# Reshaping a minibinder against EngB

The surface this binder covers is a largely helical patch on the GTP-binding protein EngB from Bacteroidota, where exposed hydrophobic side chains lie between an arginine and a lysine. The binder is a 65-residue miniprotein, and the target sequence may represent just one domain of EngB.

Target sequence: MVQREKTQKAILAIHNLIIRARMLVFDFSKEQMFELLDEIEYLPALILIEEDETILFENYLKSVCEKYKFTDILRRYYASNG

Starting binder: MPKLDDDDIRFLALLYVTAKENVEYNDTPKNRERYDYAREIIENLSPEEREEFDRQMEERYPWFQ

Structure prediction before any mutation:
Amino acid sequence: MVQREKTQKAILAIHNLIIRARMLVFDFSKEQMFELLDEIEYLPALILIEEDETILFENYLKSVCEKYKFTDILRRYYASNG
Amino acid sequence: MPKLDDDDIRFLALLYVTAKENVEYNDTPKNRERYDYAREIIENLSPEEREEFDRQMEERYPWFQ
Repeated sequence: MVQREKTQKAILAIHNLIIRARMLVFDFSKEQMFELLDEIEYLPALILIEEDETILFENYLKSVCEKYKFTDILRRYYASNG
Repeated sequence: MPKLDDDDIRFLALLYVTAKENVEYNDTPKNRERYDYAREIIENLSPEEREEFDRQMEERYPWFQ
């Protein structure tokens, strides 16, 4: 149960990041977009490595969201801690 | 015009899929313009560039029409 909820929460955050990246495709250069997409791509790997923990995932998610000012994604992620 | 490399074609595929989905969700003049822009570039691809475009579409957007 707890592991499934952690995975669903993480998947939702990644999904929201992909949506936000696509919203920027017309405003970003090719290089900016691929940098963002590479950063997003790394997050699923962290879920697999940590199994029962989310420390590395959350640190990296925060880093990406702070870099691009996606404060709404961080807020939603932590609000779902129920 | 300089030949589009594989990264340019990957970016074009992302632009196209996003623009088409935006038009399907909400058909505004701005969304239509973005879609038409992507389609024009695709129409003018060389055979080699079109082969790469088709590969990118199949790899990354297999659900897409």

The patch comprises the target's R22, M23, V25, F26, K30, M33, F34 and L37 in helices, with F28 and S29 in a loop. The binder meets it mainly through helix 1, with a contribution from helix 2.

All structures here are predictions, and every effect on binding is computed from them rather than measured. Each design makes a pair of swaps in the incumbent, the best design so far, and is compared with it.

## D7Y and L15V

In helix 1, the binder's D7 lies against the target's K30 and F34, while its L15 rests on the target's V25 and F26. What happens with tyrosine at 7 and valine at 15?

The pair is predicted to be very harmful, and the incumbent stays. The binder has no reliable placement, so new contacts cannot be read. Tyrosine removes a negative charge beside a lysine, and valine is shorter and less suited to helices than leucine. Either could be responsible.

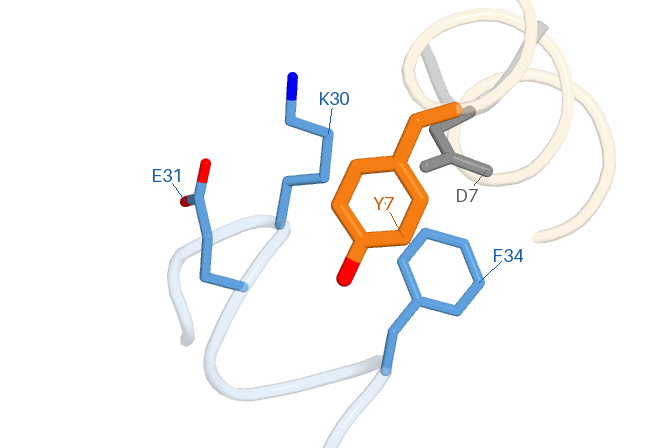
D7Y near the target's K30, E31 and F34, with the old side chain gray, the new one orange and target residues blue. Dashes in these pictures mark polar contacts in a single prediction; only those that persist from model to model count as bonds in the text.

## E24D and R34H

The binder's E24, in helix 1, has no lasting contact with the target, whereas its R34, in helix 2, leans on the target's F26. Does it matter if both get shorter?

The swaps are predicted to be harmless but bring no gain, so neither is kept. H34 still meets F26, and D24 stays out of contact. Elsewhere, the binder's F11 picks up the target's F34 and its A19 loses F26. A histidine ring can apparently stand in for arginine's flat end against the aromatic ring.

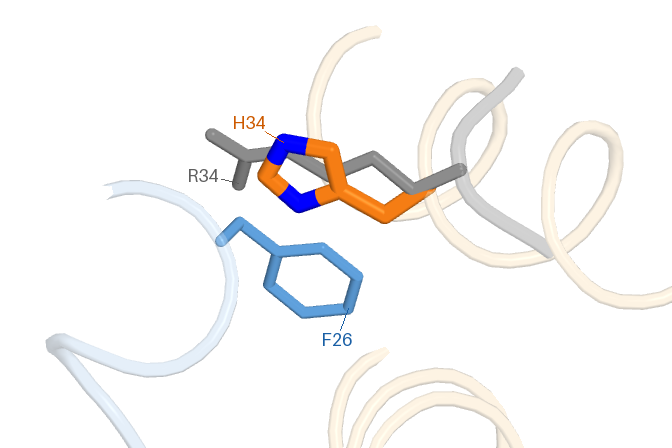
R34H beside the target's F26.

## R10M and R34I

The binder's R10, in helix 1, lies on the target's F34, and its R34 lies on the target's F26. Can hydrophobic side chains take over from these arginines?

This is a far poorer predicted binder, with no dependable docking, and it is dropped. Arginine can stack against an aromatic ring while staying comfortable in water. Losing that combination at either site might explain the result.

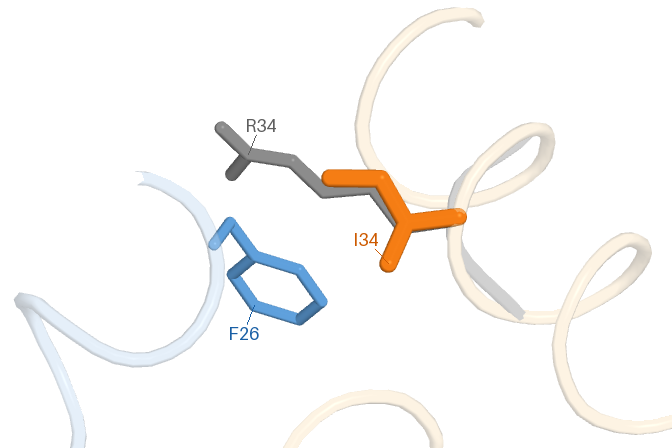
R34I laid onto the incumbent's pose, with the target's F26.

## R10K and A19V

Lysine now replaces the binder's R10, which touches the target's F34, and valine replaces A19, which touches the target's F26 from helix 1. How do such modest changes fare?

The modelled interaction gets much weaker, and the incumbent stands. No trustworthy complex emerges. Lysine keeps the charge but lacks arginine's flat group, while branched valine may crowd F26 or strain the helix. The pairing leaves the cause open.

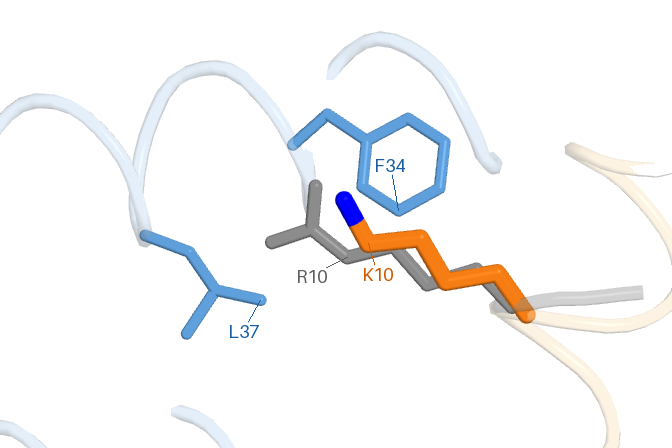
R10K near the target's F34 and L37.

## F11W and L14Y

Midway along helix 1, the binder's F11 touches the target's V25, K30 and M33, and its L14 touches V25 and M33. What do larger aromatic side chains do here?

They are expected to hurt badly and are discarded. The prediction cannot place this binder with confidence. Both swaps add bulk and a polar group to the hydrophobic middle of the interface, which may lack room for them.

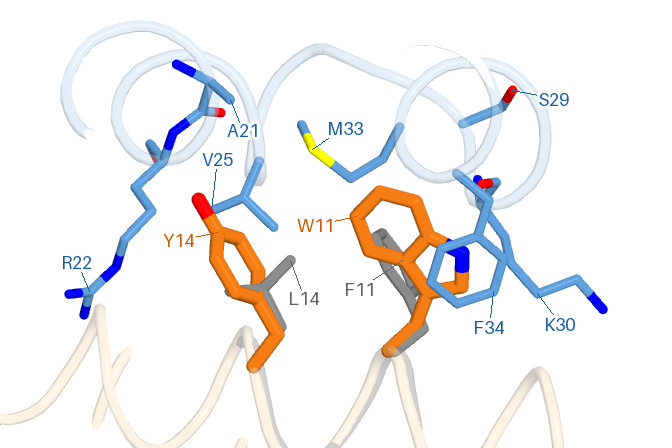
F11W and L14Y laid onto the incumbent's pose, with the target's A21, R22, V25, S29, K30, M33 and F34.

## R10I and F11M

Suppose the binder's R10, on the target's F34, becomes isoleucine, and its F11, on the target's V25, K30 and M33, becomes methionine. What follows?

The result is a much poorer predicted binder whose position is uncertain, so the incumbent remains. Methionine is hydrophobic but lacks phenylalanine's broad, rigid face, and isoleucine has less reach than arginine. Either loss could loosen this end of the helix.

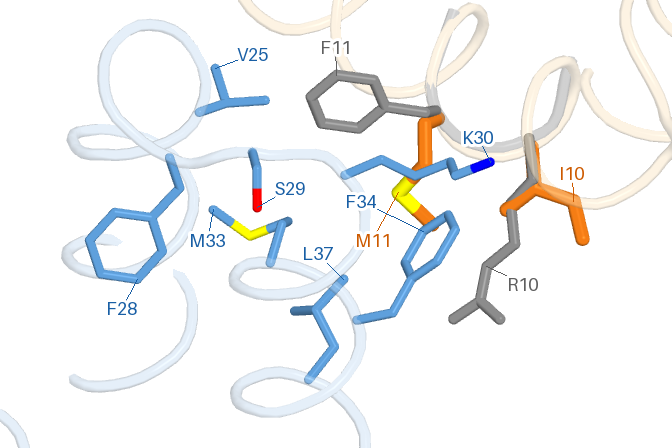
F11M and R10I laid onto the incumbent's pose, with the target's V25, F28, S29, K30, M33, F34 and L37.

## D8E and R10Y

The binder's D8, in helix 1, forms a salt bridge with the target's K30, and its R10 contacts the target's F34. Do a longer acid and an aromatic ring suit these partners?

Together they are predicted to be severely harmful and are set aside. No convincing bound arrangement is found. Glutamate may shift the charge out of position, but R10 has also been replaced in several designs that fare this way. That casts suspicion on its loss, although it never changes alone.

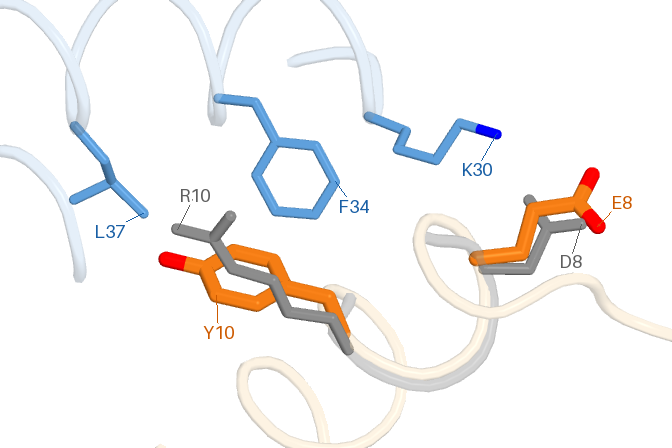
D8E and R10Y laid onto the incumbent's pose, with the target's K30, F34 and L37.

## D5E and L15K

The binder's D5, in the loop before helix 1, only grazes the target's K30, while its L15 sits on the target's V25 and F26. What comes of glutamate at 5 and lysine at 15?

The modelled interaction gets much stronger, and this design becomes the incumbent. E5 makes no stable contact, K15 touches F26 but not V25, and the binder's F11 gains the target's S29. Lysine may lay its carbon chain along the ring and leave its charge in water, a reach that valine lacks. Still, the contacts do not explain so large a gain, and E5 may share the credit.

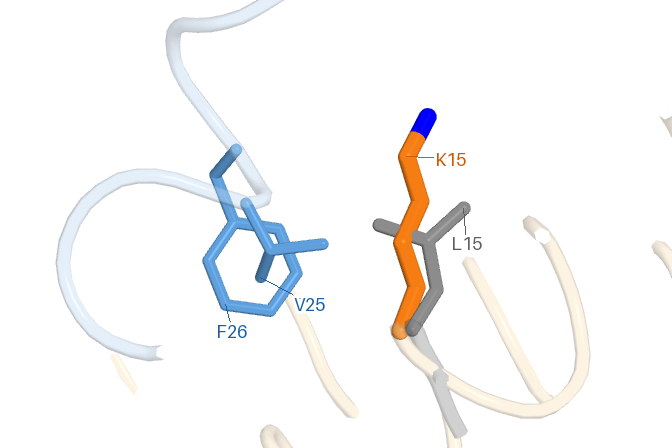
L15K beside the target's V25 and F26.

## Y25E and E48S

Neither the binder's Y25, in helix 1, nor its E48, in helix 3, holds a steady contact with the target. Are they free to become glutamate and serine?

These swaps are expected to hurt greatly and are not kept. The binder loses any well-defined placement, which interface contacts cannot account for. Perhaps the tyrosine supports the binder's own fold, or serine weakens helix 3.

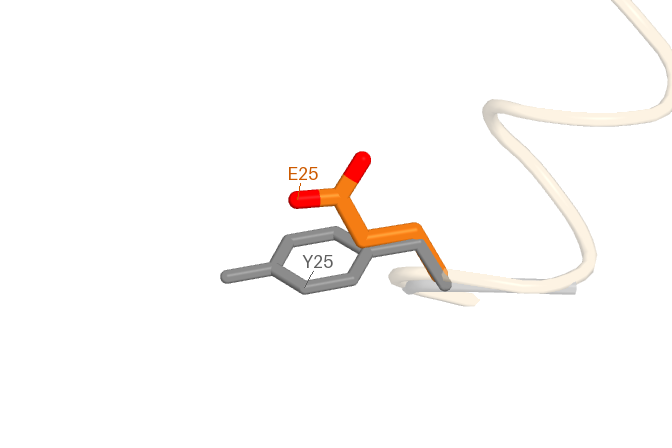
Y25E laid onto the incumbent's pose, with no target residue close enough to draw.

## N22F and Y61H

The binder's N22, in helix 1, just brushes the target's F26, and its Y61, in a loop near the C terminus, has no regular target partner. What do phenylalanine at 22 and histidine at 61 bring?

This is a better predicted binder, and it takes over as incumbent. The binder's F22 settles against the target's M23 and F26, while H61 stays out of contact. Covering more hydrophobic surface is the likely benefit, though the two swaps are not tested apart.

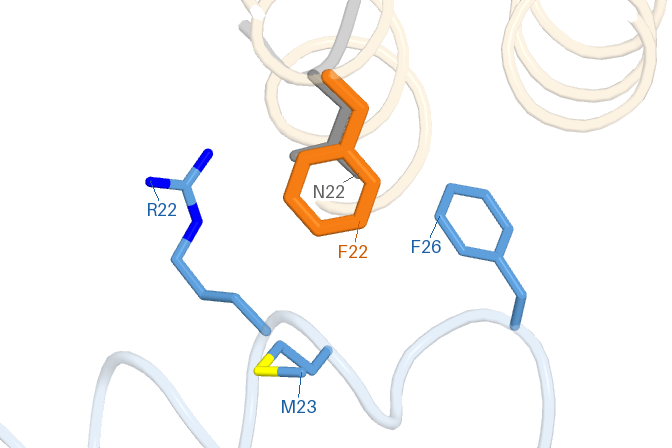
N22F with the target's R22, M23 and F26.

## D7L and R10I

In the incumbent, the binder's D7 touches the target's K30 and its R10 touches the target's F34. How does this end of helix 1 respond to leucine and isoleucine?

The modelled interaction weakens sharply, leaving no credible docking, and the incumbent holds. Both swaps strip charge from the edge of the site. Together with the earlier designs, this suggests that a nearby phenylalanine is not reason enough to make these positions hydrophobic.

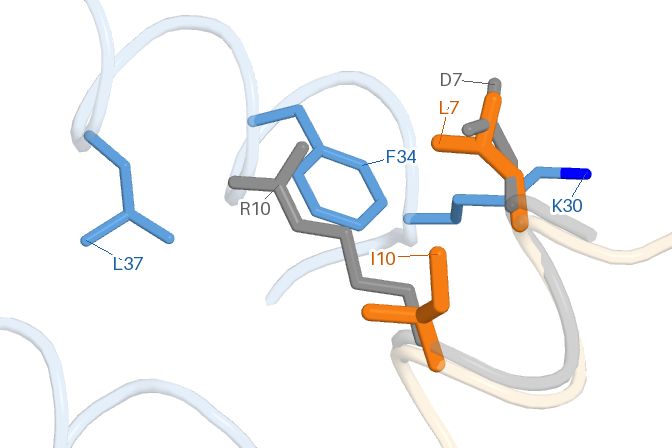
D7L and R10I near the target's K30, F34 and L37.

## K30E and E51A

The binder's own K30, in helix 2, and its E51, in helix 3, make no persistent target contact. What if one reverses its charge and the other loses it?

Predicted binding is essentially unchanged, and the swaps are not carried forward. E30 and A51 also stay clear of the target, so these are probably tolerant surface positions.

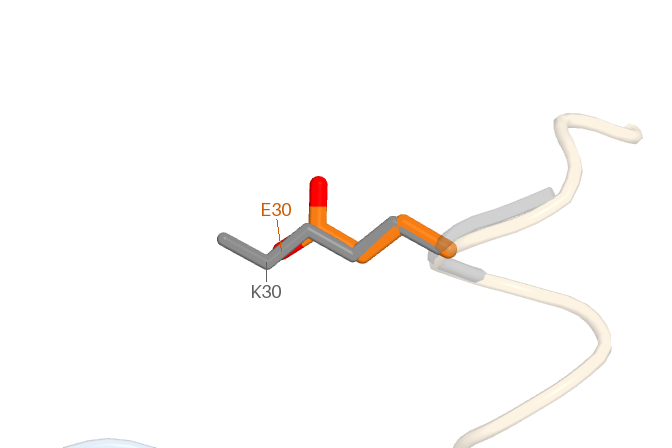
The binder's K30E, with no target residue near enough to draw.

## R10Q and F22M

Glutamine replaces the binder's R10, on the target's F34, and methionine replaces its F22, on the target's M23 and F26. Can these flexible, neutral side chains do the same work?

The design is a poorer predicted binder, and the incumbent stays. Q10 still reaches F34, while M22 keeps F26 but loses M23. Reduced hydrophobic coverage may be part of the cost. The complex does hold together without arginine at 10, perhaps because glutamine also has a flat, polar end.

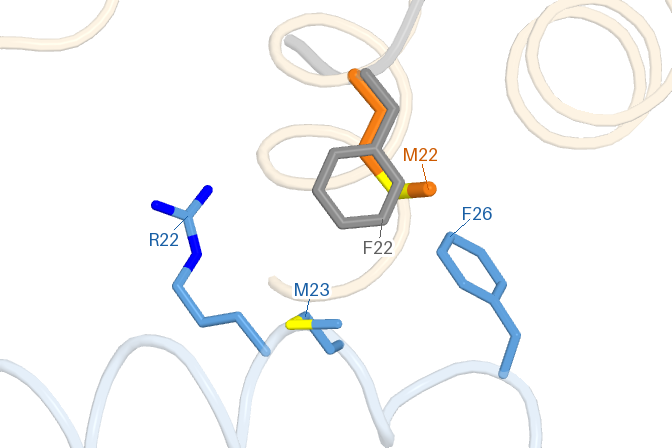
F22M with the target's R22, M23 and F26.

## K15R and R34K

The binder's K15 now touches the target's V25 and F26, and its R34 touches F26. What happens when lysine and arginine trade places?

The exchange is expected to hurt and is dropped. Yet R15 keeps both contacts and adds hydrogen bonds to the backbone of the target's V25 and F28, while K34 still meets F26. The new bonds may not repay the cost of displacing water, or lysine may stack less well at 34 than arginine or histidine. The contacts alone do not explain the decline.

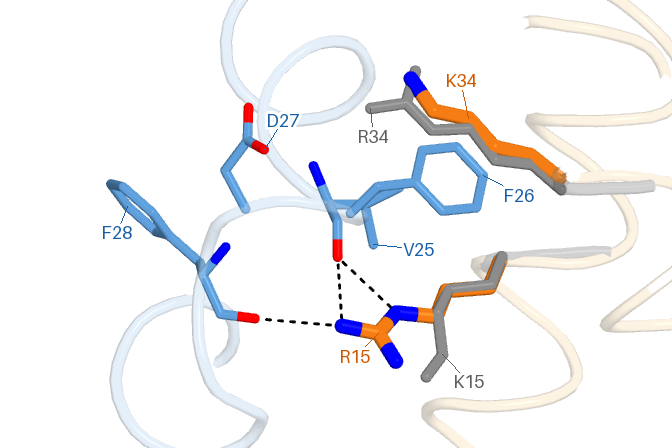
K15R and R34K with the target's V25, F26, D27 and F28.

## T18I and R34H

In helix 1, the binder's T18 hydrogen-bonds to the target's R22 and lies against R22, V25 and F26. Its R34 rests on F26. How do isoleucine at 18 and histidine at 34 compare?

The pair is predicted to be helpful, and both swaps enter the new incumbent. I18 gives up the hydrogen bond but keeps the same neighbors, and H34 stays on F26. The binder's F11 loses the target's V25, and its L14 loses M33. Isoleucine plausibly suits this largely nonpolar nook better than threonine. R34H made little difference alongside E24D, which points toward I18 without isolating it.

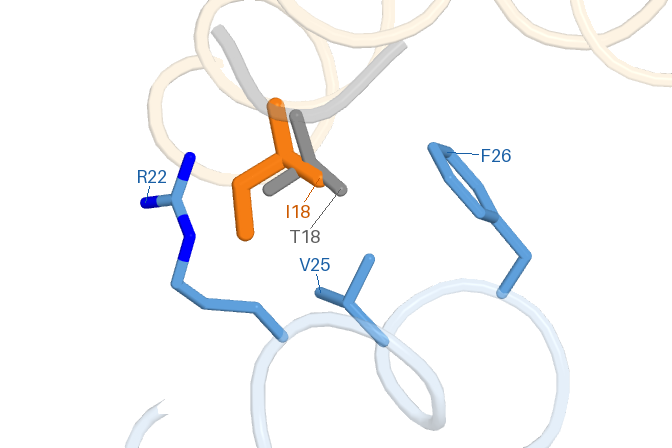
T18I among the target's R22, V25 and F26.

## N31R and E58R

The binder's N31, in helix 2, and E58, in helix 3, have no consistent contact with the target. What does arginine at both positions do?

The modelled interaction gets weaker, so the incumbent is retained. Neither arginine engages the target, but the binder's I18 and F22 both lose the target's F26, and F22 gains the target's R22. The added positive charge may indirectly shift how helix 1 sits.

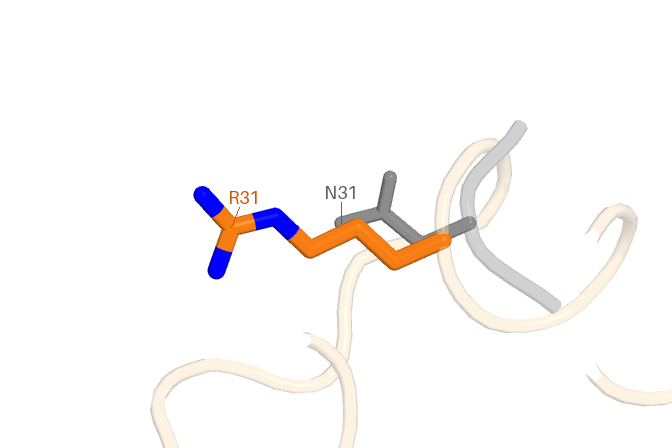
N31R, with no target residue close enough to be shown.

## The resulting binder

The best design overall is the one made by T18I and R34H, which also carries D5E, L15K, N22F and Y61H. It is a far better predicted binder than the start, and its interface is modelled with confidence.

Final binder: MPKLEDDDIRFLALKYVIAKEFVEYNDTPKNREHYDYAREIIENLSPEEREEFDRQMEERHPWFQ

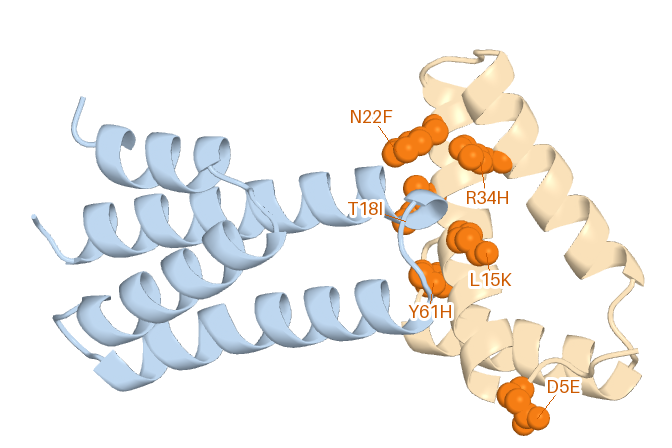
The whole final complex, with the target pale blue, the binder pale orange and side chains that differ from the start as orange spheres.

## What this target wants from a binder

The predictions favor a helix with a hydrophobic middle and charged ends. In the middle, the binder's F11 meets the target's S29, K30, M33 and F34, its L14 meets V25, and its I18 meets R22, V25 and F26. The target's F26 is further surrounded by a long lysine at binder position 15, a small alanine at 19, an aromatic ring at 22 and a flat histidine or arginine at 34.

At the ends, the favored designs keep the binder's D8 and E21 in salt bridges with the target's K30 and R22, respectively. They also keep D7 beside K30 and F34, and R10 against F34.

The predictions argue against enlarging binder positions 11 and 14 together, making 7 and 10 hydrophobic, or assuming that extra hydrogen bonds or swaps away from the interface are safe. Because every swap comes with a partner, these preferences are firmer for the combinations than for any single residue.